# Nanobody design against a Haloarculaceae SCP2 sterol-binding domain-containing protein

Target sequence: MAIDIVNEREAWINEWMNKVNTESDYHETGQGWGEGFNGDFVFEVEVDDEYQEAKQYTDDDIENGIAFFAEVSDGEVHDATPIDVDDIAEYDYGFNYHGTYSNWKELIKQNIGPIDGLMSGQFEIEGDMQKILQWSDGASSLANASGMVETSFPEEEA

Starting nanobody, numbered sequentially like the target: QVQLQESGGGLVQSGGSLRLSCAASRNILILRTMGWYRQAPGNQRELVASIYRNGITQYVDSVKGRFTISRDIAENTVYLQMNSLNPEDTAVYYCKGVERIGGLHYAYWGKGTQVTVSS

This is the structural model for those sequences.
Amino acid sequence: MAIDIVNEREAWINEWMNKVNTESDYHETGQGWGEGFNGDFVFEVEVDDEYQEAKQYTDDDIENGIAFFAEVSDGEVHDATPIDVDDIAEYDYGFNYHGTYSNWKELIKQNIGPIDGLMSGQFEIEGDMQKILQWSDGASSLANASGMVETSFPEEEA
Amino acid sequence: QVQLQESGGGLVQSGGSLRLSCAASRNILILRTMGWYRQAPGNQRELVASIYRNGITQYVDSVKGRFTISRDIAENTVYLQMNSLNPEDTAVYYCKGVERIGGLHYAYWGKGTQVTVSS
């Protein structure tokens, strides 16, 4: 059953965590991630024109975008939750992977990869880029898991 | 440090049921996730089921509908109810907990409990 990433953010991120932990190859590709460094992620969805259309279908106060905090280490996601974009600085993350809503849709639809998205400038990363590149297969596994979630986008369903 | 102690393993006939327990030495709410893993001889340890701090549960496909993970916060214990067991479920079952300290995650493992399913 499709999960609305804008209106059902808690359900969406929990299903992503389930796909990573039970169906992806992240157990192999993520081995060693977060050993000796903070491997936790913020995933930040930034406002663009499509986002403005999408948020018309929600009563939530998400004017500045949406974000998630995920605790990730050694091939596993240990916790994941939606967070307020205005509170990102209060979370102890090691990495913030961010891009516009339209670019996130392309990543979830598997039209771009997470490393390709950084190289093209469609996404940006706050954090140690060398770690991302050393675990590039792990980054791909995490992004591929988002494509395993049956996702709906409210502006496309209207 | 969190110590985890499994119990409830044993020998059971195919189609039978067992309930595993994992008692923690401290309040299980400090753990981000608790889970059950299993390892059959010659295989890698594999995830079976997880329960997260917010109460959400997850299962690998091979046990969905047959196994149920649950917890009793007051008793600091996590359970795995295993129904409709078959010989492929034979393994040592391990309890795992994960704690986050200072931006790092630490895994704690129990010693394991043997489950043997006879045909």
């Amino acid at each position: 059953m499709a999960i609305d990433i804008v209106n059902e953010r808690e359900a969406w991120i929990n299903e992503w965590m389930n796909k990573v932990n039970t169906e992806s190859d992240y157990h192999e590709t993520g081995q060693g991630w977060g050993e000796g460094f903070n491997g936790d992620f913020v995933f930040e969805v930034e406002v663009d024109d499509e986002y403005q259309e999408a948020k018309q279908y929600t009563d939530d106060d998400i004017e500045n975008g949406i974000a998630f905090f995920a605790e990730v280490s050694d091939g596993e996601v240990h916790d994941a939750t939606p967070i307020d974009v205005d509170d990102i600085a209060e979370y102890d993350y090691g990495f913030n992977y961010h891009g516009t809503y339209s670019n996130w849709k392309e990543l979830i639809k598997q039209n771009i990869g997470p490393i390709d998205g950084l190289m093209s400038g469609q996404f940006e990363i706050e954090g140690d880029m060398q770690k991302i590149l050393q675990w590039s297969d792990g980054a791909s596994s995490l992004a591929n898991a988002s494509g395993m979630v049956e996702t709906s986008f409210p502006e496309e369903e209207a | 440090q969190v110590q985890l102690q499994e119990s409830g393993g044993g020998l059971v006939q195919s189609g039978g049921s067992l309930r595993l327990s994992c008692a923690a030495s401290r309040n299980i709410l400090i753990l981000r996730t608790m889970g059950w893993y299993r390892q059959a001889p010659g295989n890698q340890r594999e995830l079976v089921a997880s329960i997260y701090r917010n109460g959400i549960t997850q299962y690998v496909d091979s046990v969905k509908g047959r196994f149920t993970i649950s917890r009793d916060i007051a008793e600091n214990t996590v359970y795995l109810q295993m129904n409709s067991l078959n010989p492929e479920d034979t393994a040592v079952y391990y309890c795992k907990g994960v704690e986050r300290i200072g931006g790092l995650h630490y895994a704690y493992w129990g010693k394991g409990t043997q489950v043997t399913v006879s045909s």

All structures and outcomes here are computed predictions, not measurements.

## CDR1 and CDR2 at the target's Glu71 and His78

The first variant is Arg32Pro + Tyr52Val. Binder Arg32 lies against target Glu71 and His78, forming a salt bridge with the glutamate, while binder Tyr52 rests on target Met17 and His78 and hydrogen-bonds to Asn21. The variant is predicted to bind more favorably than the start and becomes the baseline. Pro32 only grazes the target, Val52 keeps the Met17 contact, and binder Arg53 pairs with Glu71 as Arg100 lets go. A compact side chain may suit Met17, but neither change is isolated.

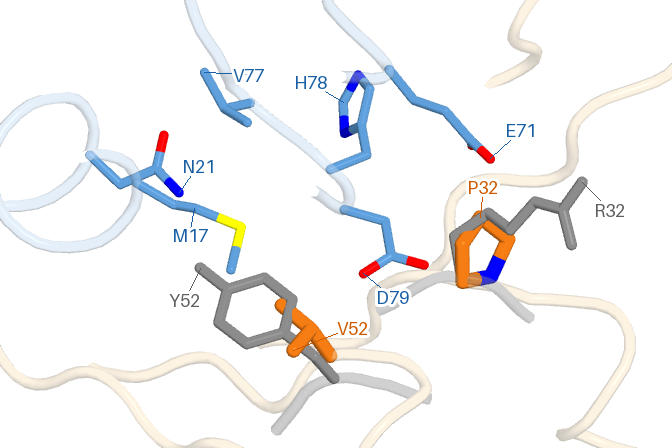
Arg32Pro + Tyr52Val near target Met17, Asn21, Glu71 and His78, with old side chains gray, new ones orange and target residues blue. The close-ups each come from a single predicted structure, whose polar contacts are dashed; the text goes by what most predictions agree on, which may be fewer bonds.

Pro32Arg + Gly102Arg replaces a proline that skims target Glu71 and His78 and a CDR3 glycine that brushes target Asp92. In a word, the prediction is better, and both changes carry forward. Binder Arg32 and Arg100 again form salt bridges with Glu71, which Arg53 releases, while Arg102 hardly reaches Asp92. Added positive charge plausibly suits this acidic surface.

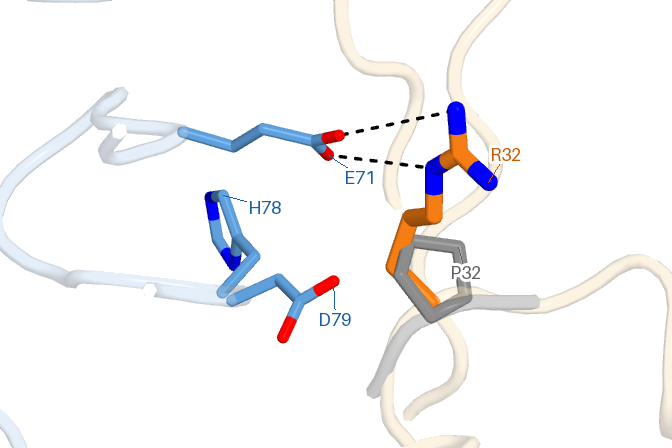
Pro32Arg beside target Glu71, His78 and Asp79.

## CDR3 and the target's loops

In Tyr59Phe + Leu104Gly, the original tyrosine lightly touches target Asn18 and Thr22, and the leucine sits against target Gly36 and Phe37. The computed outcome is a steep decline. Phe59 remains peripheral, Gly104 merely brushes target Asn38, and binder Arg53 loses its salt bridge to target Asp79. Lost hydrophobic packing at 104 is the likelier cause, though untested alone.

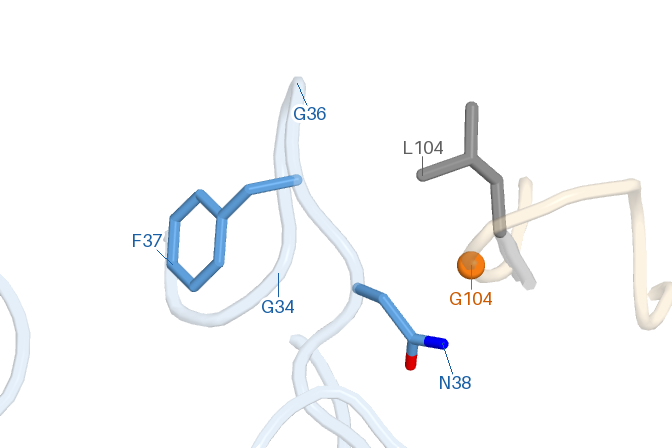
Leu104Gly beside target Gly36, Phe37 and Asn38.

Arg100Ser + Leu104Asn changes that leucine along with an arginine that forms salt bridges to target Asp40, Glu71 and Asp92 and hydrogen-bonds to the Asp92 backbone. With both changes in place, predicted binding falls sharply, and no reliable pose emerges. Serine is too short and uncharged to span the acidic cluster, and asparagine is a polar substitute beside Phe37; either could be responsible.

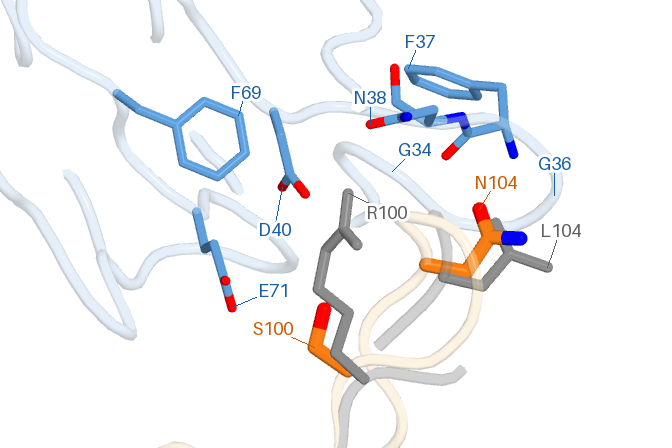
Arg100Ser + Leu104Asn laid onto the baseline pose, near target Gly36, Phe37, Asp40 and Glu71.

Lys96Gln + Arg102Trp replaces a lysine paired with target Glu76 and the arginine at the fringe of target Asp92. The modelled variant binds far less favorably than the baseline, and its position on the target is uncertain. Removing two positive charges may weaken attraction to the acidic face, although the bulky tryptophan could also interfere.

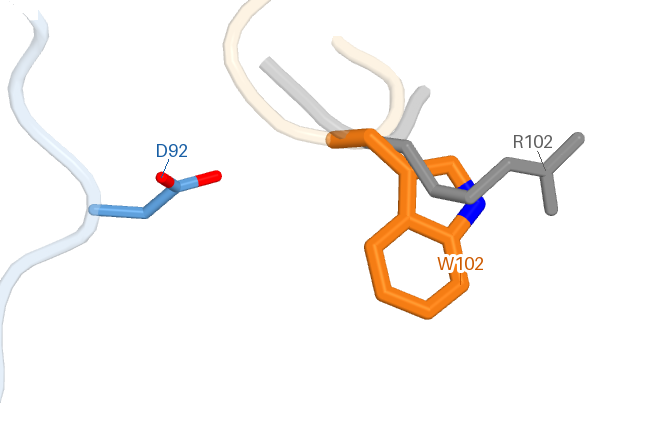
Arg102Trp laid onto the baseline pose, near target Asp92.

## The helix and neighboring acidic residues

Arg32His + Val52Phe alters the arginine paired with target Glu71 and the valine now touching target Met17 and Asp79. The predicted effect is essentially neutral, so the baseline stays. His32 hydrogen-bonds to Glu71, and Phe52 contacts Met17 and target His78. Both positions seem to accept substitutes that keep their main partners, unless a gain masks a loss.

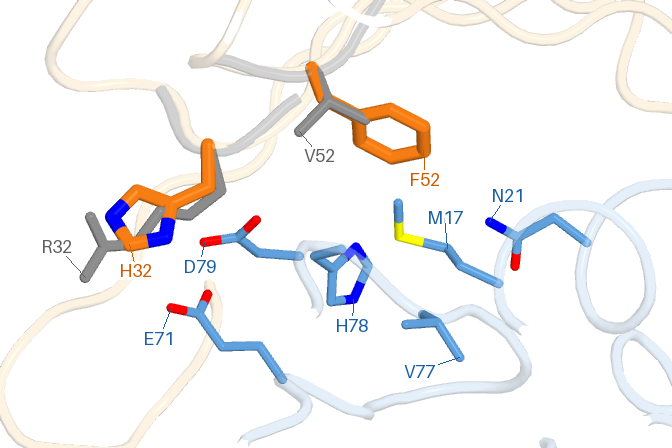
Arg32His + Val52Phe near target Met17, Glu71, His78 and Asp79.

Gln58Asn shortens a CDR2 side chain that hydrogen-bonds to Asn21 on the target helix. The result is a large decline in predicted binding. Asn58 rests against target Asn18 and loses the hydrogen bond. The amide group is the same, so glutamine's extra reach probably matters.

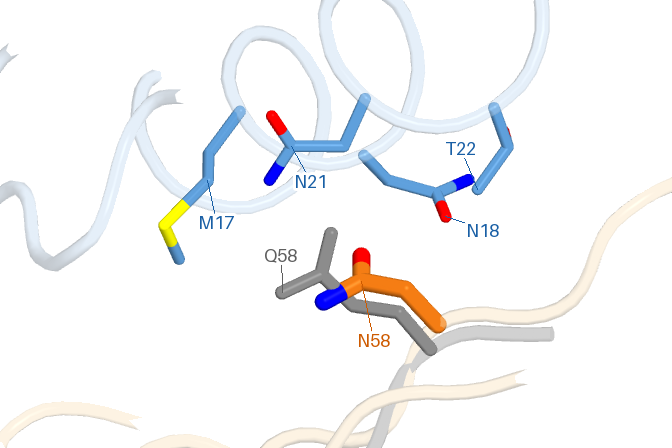
Gln58Asn beside target Met17, Asn18, Asn21 and Thr22.

Arg53Asp + Arg100Leu removes one arginine paired with target Asp79 and another held among target Asp40, Glu71 and Asp92. With these changes, expected binding drops far below the baseline, and the model finds no dependable pose. Aspartate would put like charges together, and leucine offers the acidic cluster no polar partner. Their contributions cannot be separated.

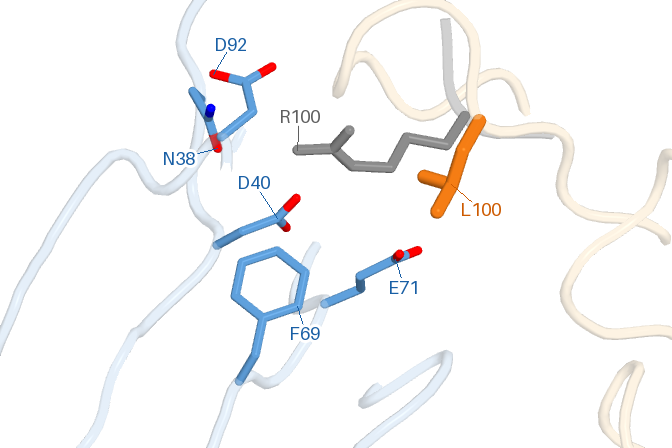
Arg100Leu laid onto the baseline pose, near target Asp40, Glu71 and Asp92.

## Around the target's Asp92 and His78

Gly103Arg adds a long side chain where the binder skims target Phe37 through Asp40, as well as Asp92. This variant is predicted to bind less favorably than the baseline. Arg103 lies against target Asn38 and Asp92 without forming a salt bridge, while binder Arg100 loses its own to Asp92. The side chain may disturb a closely fitted loop, outweighing any benefit from charge.

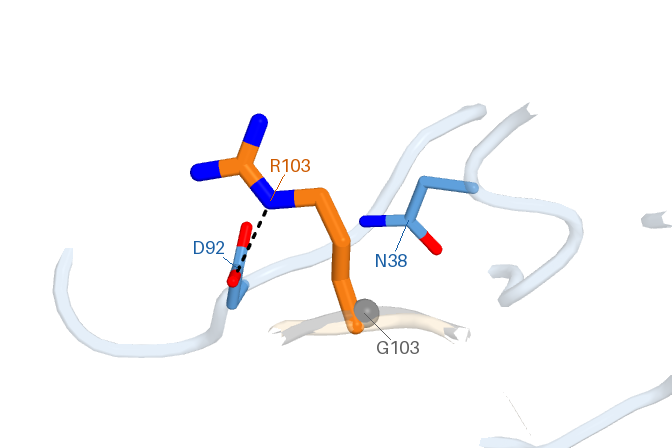
Gly103Arg beside target Asn38 and Asp92.

Thr33Phe enlarges a CDR1 residue that rests on target His78. The predicted verdict is better, and this variant becomes the baseline. Phe33 covers both His78 and target Glu76. In CDR3, the Gly103 backbone gains a hydrogen bond to target Asp92, and His105 gains one to target Asp40 plus contact with Val72, although Arg100 and His105 give up their polar links to target Glu71. The ring probably fills space over the strand and helps CDR3 settle.

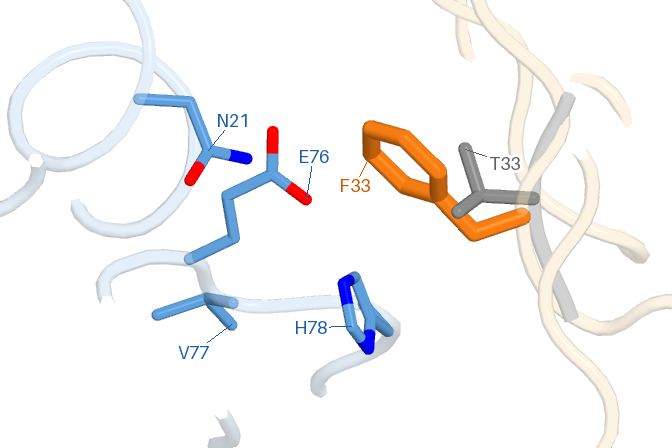
Thr33Phe near target Glu76, Val77 and His78.

Phe33Leu + His105Asn changes that ring and a histidine that hydrogen-bonds to target Asp40 and His78 while lying across Glu71, Val72 and Ser73. The computed outcome is a severe decline, with no trustworthy pose. Since even threonine at 33 supports a modelled complex, losing His105's combined packing and hydrogen bonding is the likelier explanation.

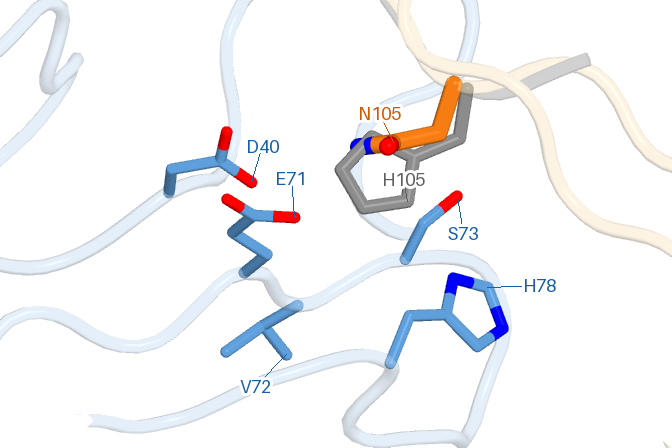
His105Asn laid onto the baseline pose, near target Asp40, Glu71, Val72, Ser73 and His78.

Lys96Asn + Val98Tyr replaces the partner of target Glu76 and a valine seated against target His78. With this pair in place, predicted binding falls steeply and the pose becomes uncertain. Both variants lacking Lys96 fare similarly, suggesting that its salt bridge matters, but each has a second change. Here tyrosine may crowd His78.

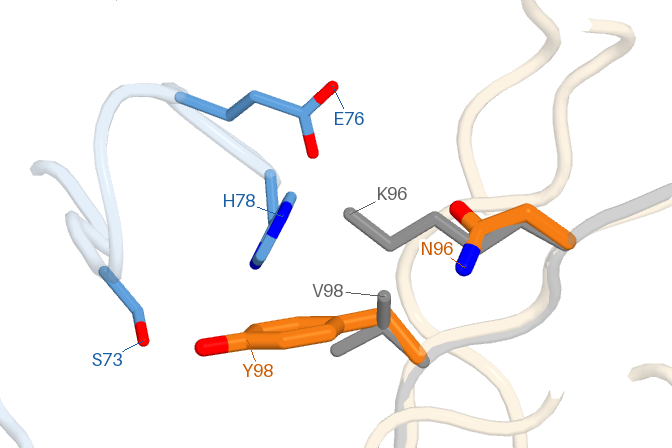
Lys96Asn + Val98Tyr laid onto the baseline pose, near target Ser73, Glu76 and His78.

## CDR2 and the CDR3 tip

Arg53Leu removes the binder's salt bridge to target Asp79. The modelled variant binds about as favorably as the baseline and is not kept. Leu53 makes no lasting contact, and binder Arg100 loses its salt bridge to target Asp92, but binder Arg32 picks up Asp79. That compensation may explain why Arg53 is dispensable here.

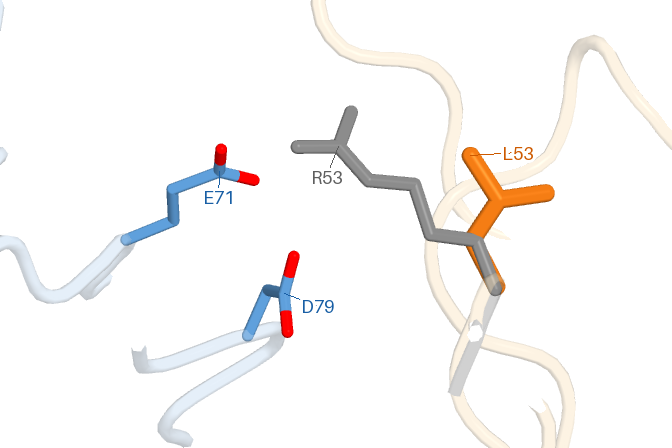
Arg53Leu near target Glu71 and Asp79.

Val52Tyr + Arg102Gly restores two starting residues, replacing the valine on target Met17 and the arginine just touching target Asp92. Put simply, the prediction is worse. Tyr52 regains target His78 and hydrogen-bonds to target Asn21, while binder Gln58 loses its bond to Asn21 and Gly103 loses its bond to Asp92. Tyrosine may compete with Gln58, a conflict that phenylalanine, lacking the hydroxyl, would avoid. The lost charge at 102 could also contribute.

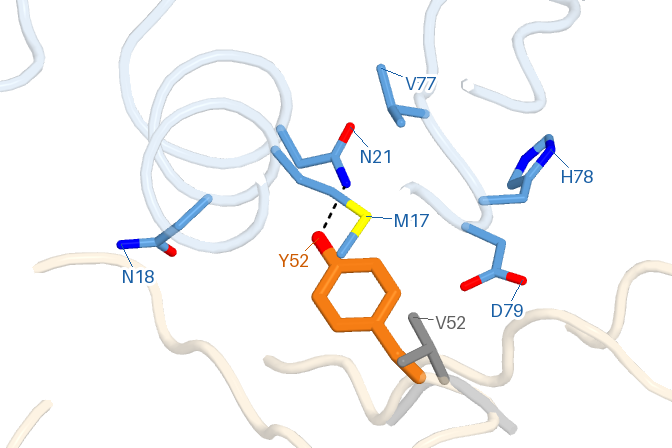
Val52Tyr near target Met17, Asn21 and His78.

Gly103Pro changes the residue whose backbone hydrogen-bonds to target Asp92. The outcome is a large predicted decline. Pro103 contacts target Asn38 and binder Arg102 gains a salt bridge to Asp92, but the backbone bond disappears, along with binder His105's contact with target Val72 and hydrogen bond to His78. Proline lacks a backbone NH and restricts the loop. Together with Gly103Arg, this suggests that the position needs glycine's small size and flexibility.

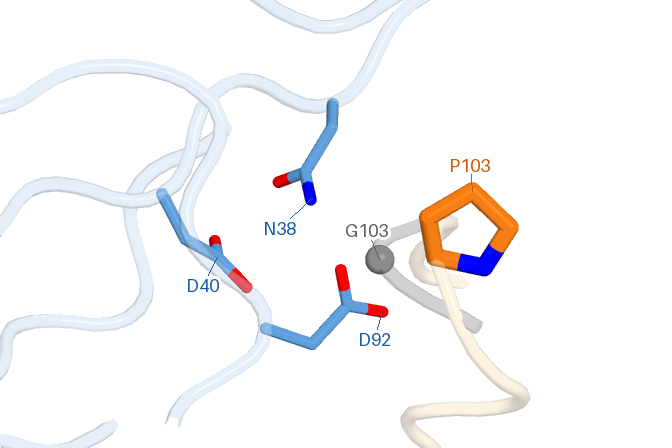
Gly103Pro near target Asn38, Asp40 and Asp92.

## What the target favors

The best design carries Thr33Phe + Tyr52Val + Gly102Arg, with Arg32 restored. It is predicted to bind far better than the start, with a confidently modelled interface.

Final sequence: QVQLQESGGGLVQSGGSLRLSCAASRNILILRFMGWYRQAPGNQRELVASIVRNGITQYVDSVKGRFTISRDIAENTVYLQMNSLNPEDTAVYYCKGVERIRGLHYAYWGKGTQVTVSS

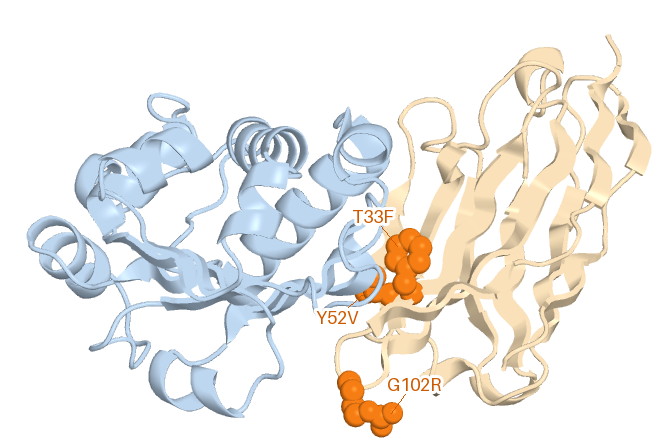
The final complex, with the target pale blue, the binder pale orange and side chains that differ from the start as orange spheres.

The predictions favor a binder that meets this acidic face with well-placed positive charges: Arg100 at target Asp40 and Asp92, Lys96 at target Glu76, and Arg32, or possibly histidine, at target Glu71. Arg102 may add general attraction, while Arg53 can give way to leucine.

Around target His78, they favor an aromatic Phe33, a compact Val98 and His105 for packing and hydrogen bonding. Binder Leu104 supplies a hydrophobic partner for target Gly36 and Phe37. On the helix, a nonpolar residue at binder position 52 suits target Met17, and Gln58 has the length to reach target Asn21.

Single changes give the clearest guidance: favor phenylalanine over threonine at 33, keep glutamine at 58, and avoid arginine or proline in place of Gly103. Paired changes also argue, less specifically, against removing the charges at 96 and 100, shrinking Leu104 or His105, enlarging Val98, or placing an acid opposite target Asp79.